The binder covers a patch of the catalytic domain of a Nocardia resolvase/invertase-type recombinase: a loop bearing an exposed tryptophan, the arginine-rich helix after it, and a neighboring strand. Every structure and outcome here is computed, not measured.

Target sequence: MTRPYMAPRPLGSSLPKAVGYLRLELSGSAWEREELALLELAGQHRYDLVKTLRIGPQVWEPVSRLLIVVRRMGAEAVVTPTLDHVGAPEEVQRVCHLIVGSPGLILPRLNSFGGGR

Starting design: MTVREEFRRDRDRYLELIRSTENRREFADRVYEIAFGGSDDYTEEEEAEAQARVNRLMRRWEEHQRRKAA

The 70-residue minibinder meets this surface with helices 2 and 3 and the loop between them.

## Variant 1: R56E

Binder Arg56, in helix 3, has no lasting target contact. With R56E, predicted engagement is comparable to the starting design's. Glu56 makes no lasting contact either, which probably explains why reversing the charge matters so little. Arg56 stays.

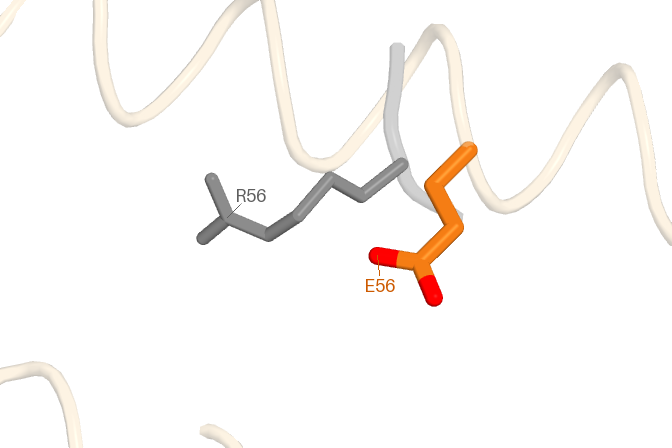
R56E, with no target residue near enough to draw; close-ups show old side chains in gray, new ones in orange and target residues in blue. Each close-up shows one of several predicted models, with close polar atoms joined by dashes; the text counts only contacts that most of the models share.

## Variant 2: M58R

Binder Met58, in helix 3, rests against target Trp60. The M58R variant's predicted hold is firmer, making it the best design so far. Arg58 still lies against Trp60, which gains binder Phe27, Ala28 and Tyr32 as neighbors while losing Asn55 and Glu62. Arginine's flat, charged tip may suit the aromatic ring through a cation–π interaction.

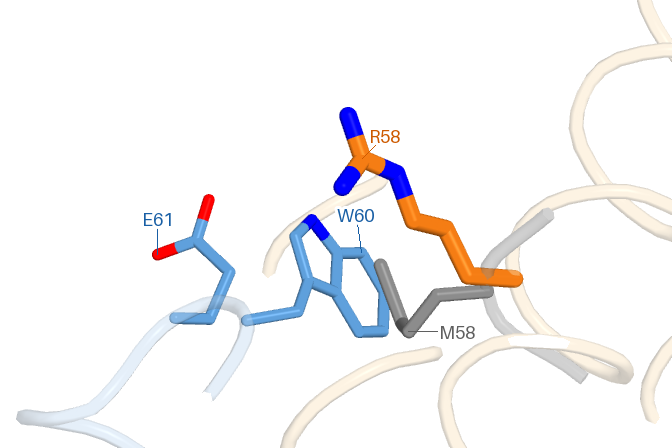
M58R beside target Trp60 and Glu61.

## Variant 3: Y32H

Binder Tyr32, in helix 2, hydrogen-bonds to target Trp60's backbone and contacts Trp60, Glu61, Ser64 and Arg65. Y32H looks like a worse binder in the prediction and is dropped. His32 keeps the backbone bond and adds one to Ser64, but stops packing against Trp60, and binder Gln51 loses its hydrogen bond to target Arg65. The smaller ring probably fills this space less well.

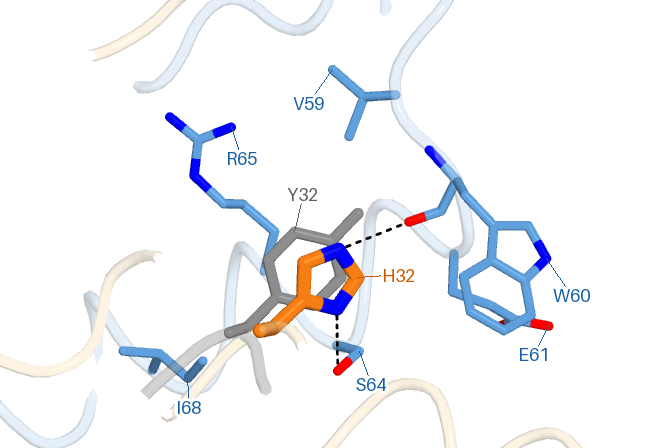
Y32H among target Val59, Trp60, Glu61, Ser64, Arg65 and Ile68.

## Variant 4: G37L+E47Y

Binder Gly37, in the loop, grazes target Ile68 and Arg72, while Glu47, in helix 3, forms a salt bridge with target Arg65. With G37L+E47Y, the modelled complex seems more loosely bound, so neither is kept. Leu37's backbone hydrogen-bonds to Arg72, but Tyr47 only brushes Lys51 and Arg65. The lost charge pair is a plausible cause, though either substitution could be responsible.

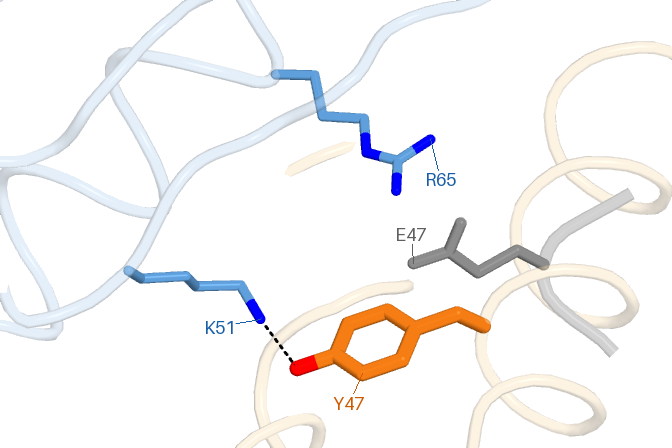
E47Y near target Lys51 and Arg65.

## Variant 5: E33D+D40Q

Binder Glu33, in helix 2, skims target Ile68, and loop residue Asp40 pairs with target Arg72. Predicted engagement improves with E33D+D40Q, and both carry forward. Asp33 settles against Ile68, while Gln40 gives up the salt bridge and finds no stable partner. The closer fit might help, but this variant cannot separate the two effects.

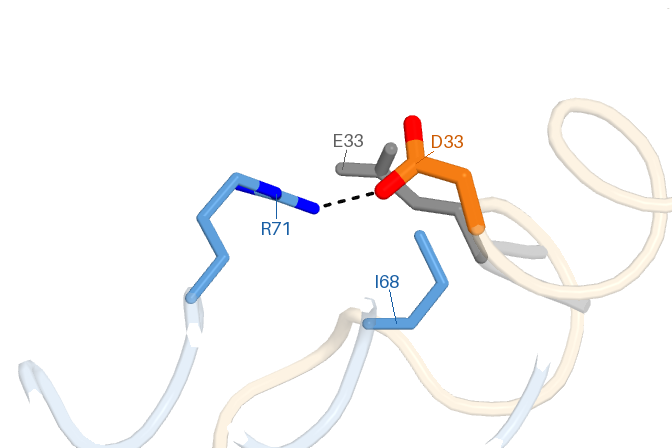
E33D near target Ile68 and Arg71.

## Variant 6: R60A

Binder Arg60, in helix 3, makes no consistent target contact. Judged against the best design so far, R60A has a looser predicted hold and is discarded. Ala60 is also out of contact. Binder Gln40 picks up target Arg72, while Tyr32 loses target Glu61 and Asn55 loses its bond to target Gln58's backbone. Any effect is presumably indirect.

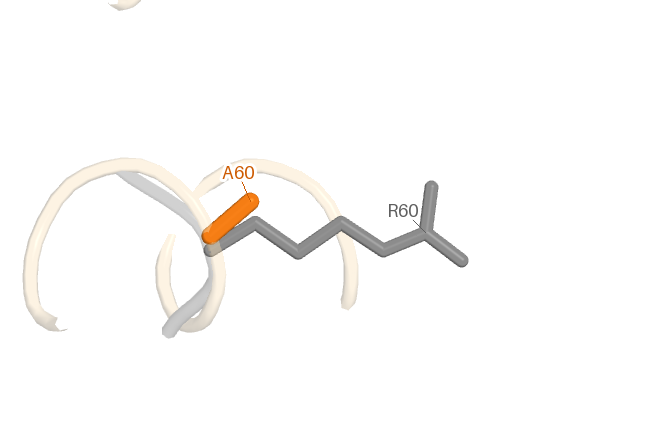
R60A, with no target residue within drawing range.

## Variant 7: G37W

Binder Gly37 sits just at the edge of target Ile68 and Arg72. G37W is predicted to be a far worse binder and is not kept. No reliable binding arrangement emerges, so there are no new contacts to interpret. The loop may need glycine's small size or backbone freedom.

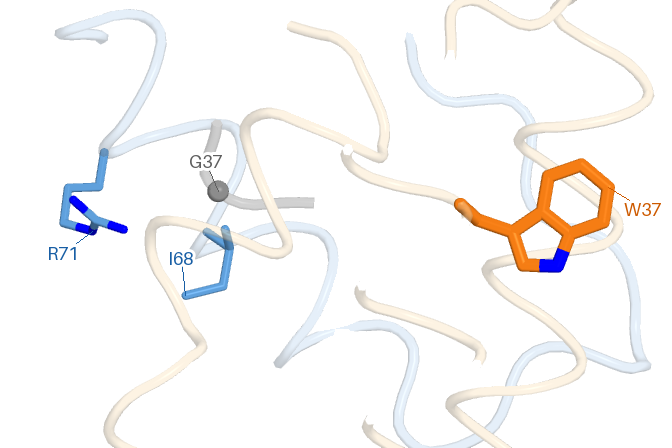
G37W laid onto the earlier design's pose, near target Ile68 and Arg71.

## Variant 8: Q51M

Binder Gln51, in helix 3, leans on target Val59 and hydrogen-bonds to Arg65. With Q51M, the computed complex seems less tightly bound, so glutamine stays. Met51 keeps Val59 but loses the hydrogen bond, and contacts elsewhere reshuffle, including loss of binder Asn55's bond to target Gln58. A polar tip likely suits Arg65 better than a greasy one.

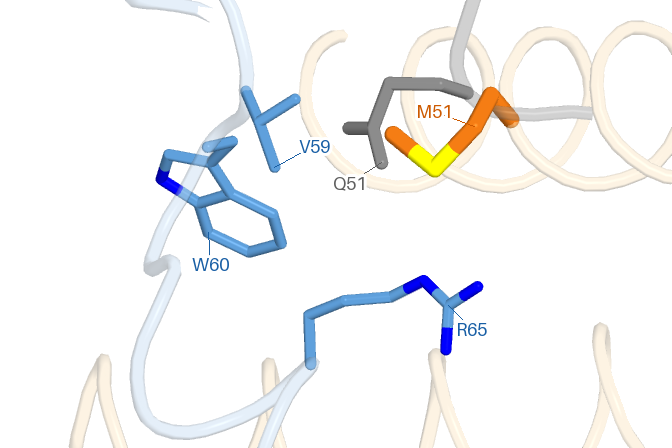
Q51M beside target Val59, Trp60 and Arg65.

## Variant 9: D41S+E44S

Binder Asp41, in the loop, has no regular partner, while Glu44, in helix 3, forms a salt bridge with target Arg54. Predicted engagement falls sharply with D41S+E44S, and the pair is dropped. Neither serine holds a target contact. Removing two acids near a basic surface probably costs attraction, though their individual shares are unknown.

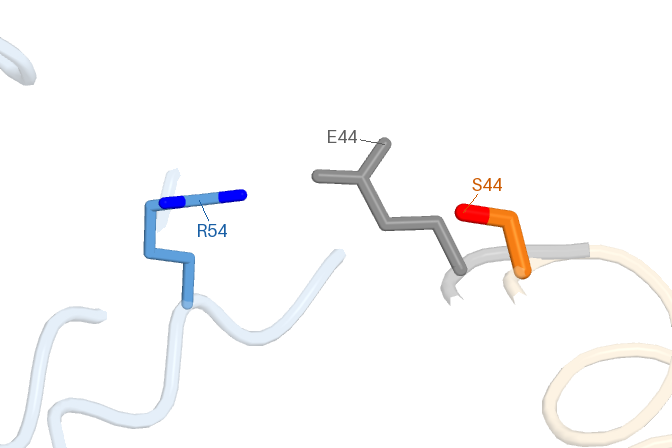
E44S near target Arg54.

## Variant 10: E6R

Binder Glu6 lies in helix 1, without a sustained target contact. The E6R variant's modelled hold is firmer, and it becomes the best design so far. Arg6 has no sustained contact either, so the interface offers no explanation.

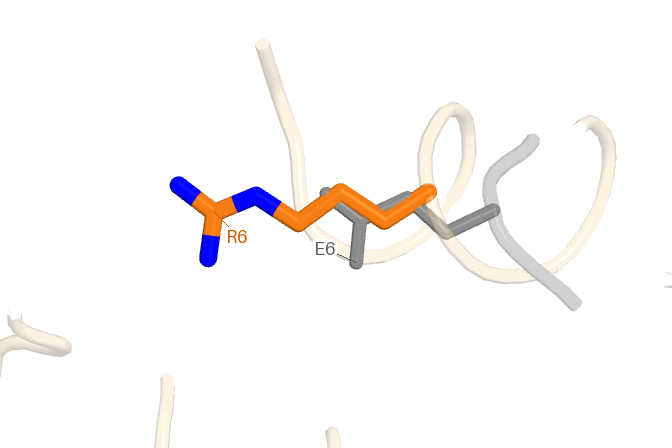
E6R, with no target residue close enough to show.

## Variant 11: G37P

Binder Gly37 again starts in glancing contact with target Ile68 and Arg72. G37P looks like a weaker binder in the model and is set aside. Pro37 just reaches Arg72, and binder Asp33 comes away from Ile68. Proline's rigid backbone may distort the loop, consistent with a preference for glycine here.

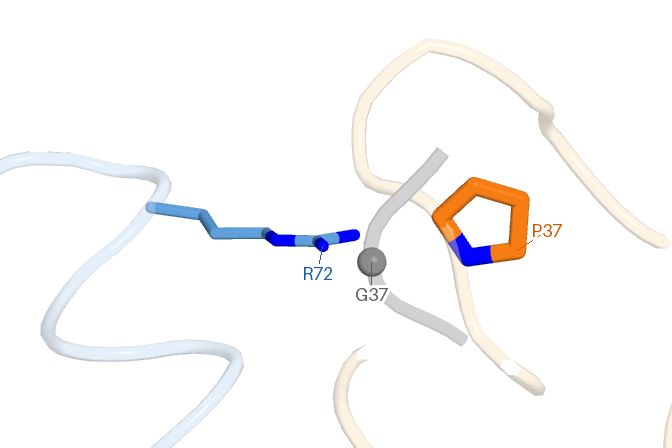
G37P near target Arg72, with the old binder laid onto the new pose.

## Variant 12: R58L

Binder Arg58 lies against target Trp60. With R58L, the predicted complex is more loosely bound, so arginine stays. Leu58 still meets Trp60 and binder Glu62 rejoins it, but Phe27 and Ala28 lose touch. Hydrophobic contact alone apparently does not replace what arginine offers.

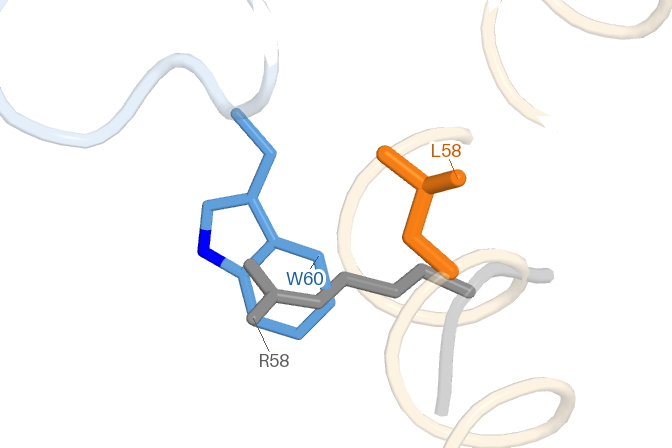
R58L beside target Trp60.

## Variant 13: A48D

Binder Ala48, in helix 3, has no persistent target contact. Computed engagement improves with A48D, which joins the best design so far. Asp48 gains no persistent partner, so contacts do not explain this. Longer-range attraction to the basic patch is one possibility.

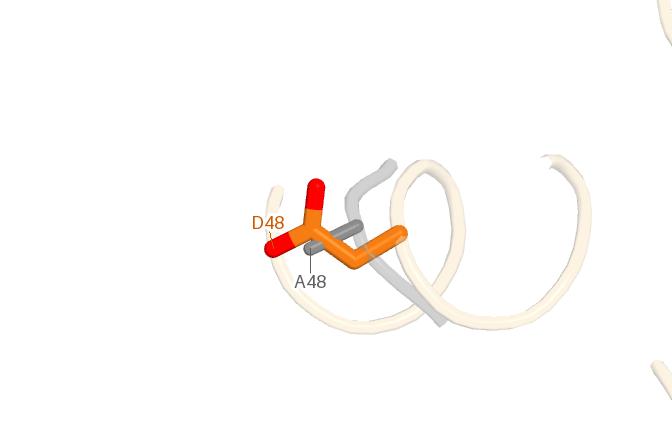
A48D, with no target residue near enough to appear.

## Variant 14: D33E

Binder Asp33 now contacts target Ile68 and forms a salt bridge with Arg71. The D33E variant's predicted hold is neither firmer nor looser, and Asp33 stays. Glu33 makes both interactions, suggesting either acid serves. This also cautions against crediting E33D alone for the earlier paired gain.

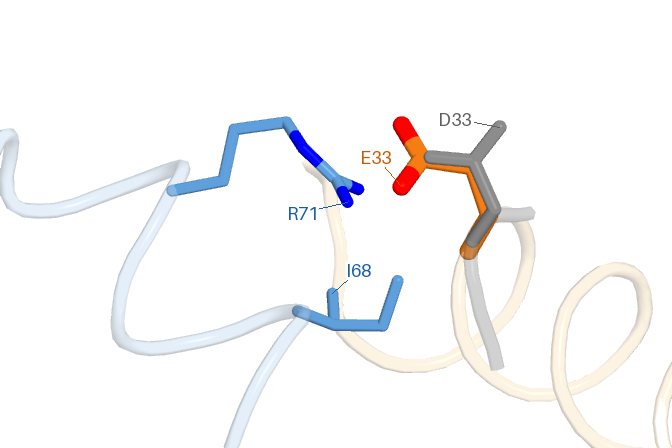
D33E beside target Ile68 and Arg71.

## Variant 15: R58M

Binder Arg58 still sits against target Trp60. R58M, restoring the original residue, is predicted to bind worse and is not adopted. Met58 also touches Trp60, so the contacts alone do not explain the drop. Together with the leucine result, it suggests that arginine's charged tip matters.

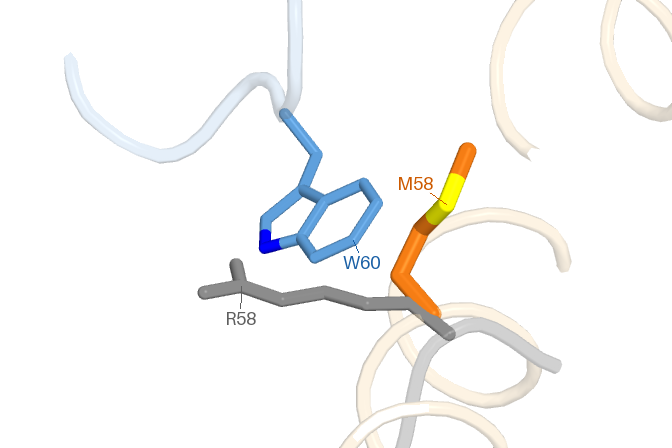
R58M beside target Trp60.

## Variant 16: D33V

Binder Asp33 touches target Ile68 and pairs with Arg71. With D33V, the modelled complex seems more weakly bound, so Asp33 remains. Val33 keeps Ile68 but loses the salt bridge, and binder Arg25 gains a hydrogen bond to target Ser64. Since both acids do better, the negative charge is probably what counts.

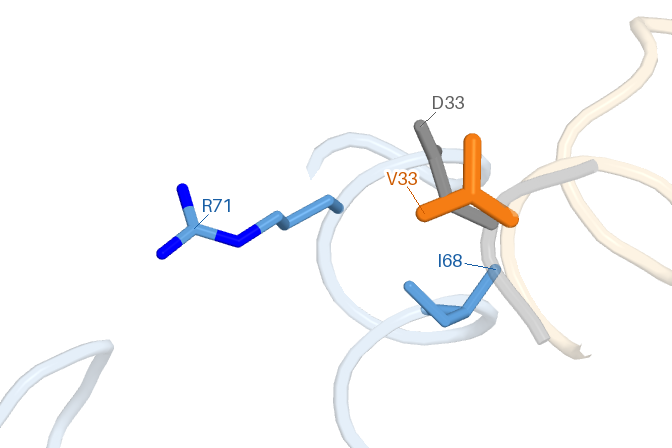
D33V beside target Ile68 and Arg71.

## The best design overall

The best design, from variant 13, carries E6R+E33D+D40Q+A48D+M58R. It is predicted to bind far better than the start, with a confidently modelled interface.

Final design: MTVRERFRRDRDRYLELIRSTENRREFADRVYDIAFGGSQDYTEEEEDEAQARVNRLRRRWEEHQRRKAA

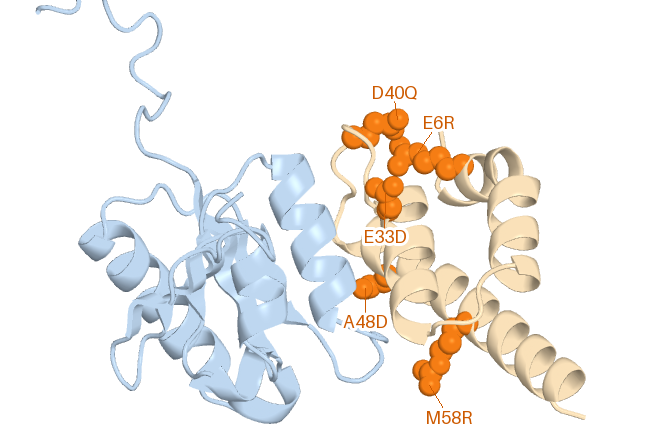
The final complex, with the target pale blue, the binder pale orange and side chains that differ from the start as orange spheres.

## What this target wants

The predictions favor surrounding target Trp60, with arginine rather than methionine or leucine at binder position 58, and tyrosine rather than histidine at 32. Binder Arg24, Phe27 and Ala28 complete that enclosure, though none was varied. Nearby, a polar Gln51 on the binder suits target Val59 and Arg65.

They also favor acids facing the target's basic residues: Asp or Glu at binder position 33 for Arg71, Asp41 for Arg72, Glu44 for Arg54, and Glu47 for Lys51 and Arg65. Only position 33 was tested alone, and not every salt bridge is needed, since binder Asp40's disappeared in an improved variant.

Avoid stripping those four acids or putting bulky or rigid residues at binder Gly37. Finally, the models prefer binder Arg6, Asp48 and Arg60 despite their lack of steady target contacts, so positions outside the interface should not be assumed neutral.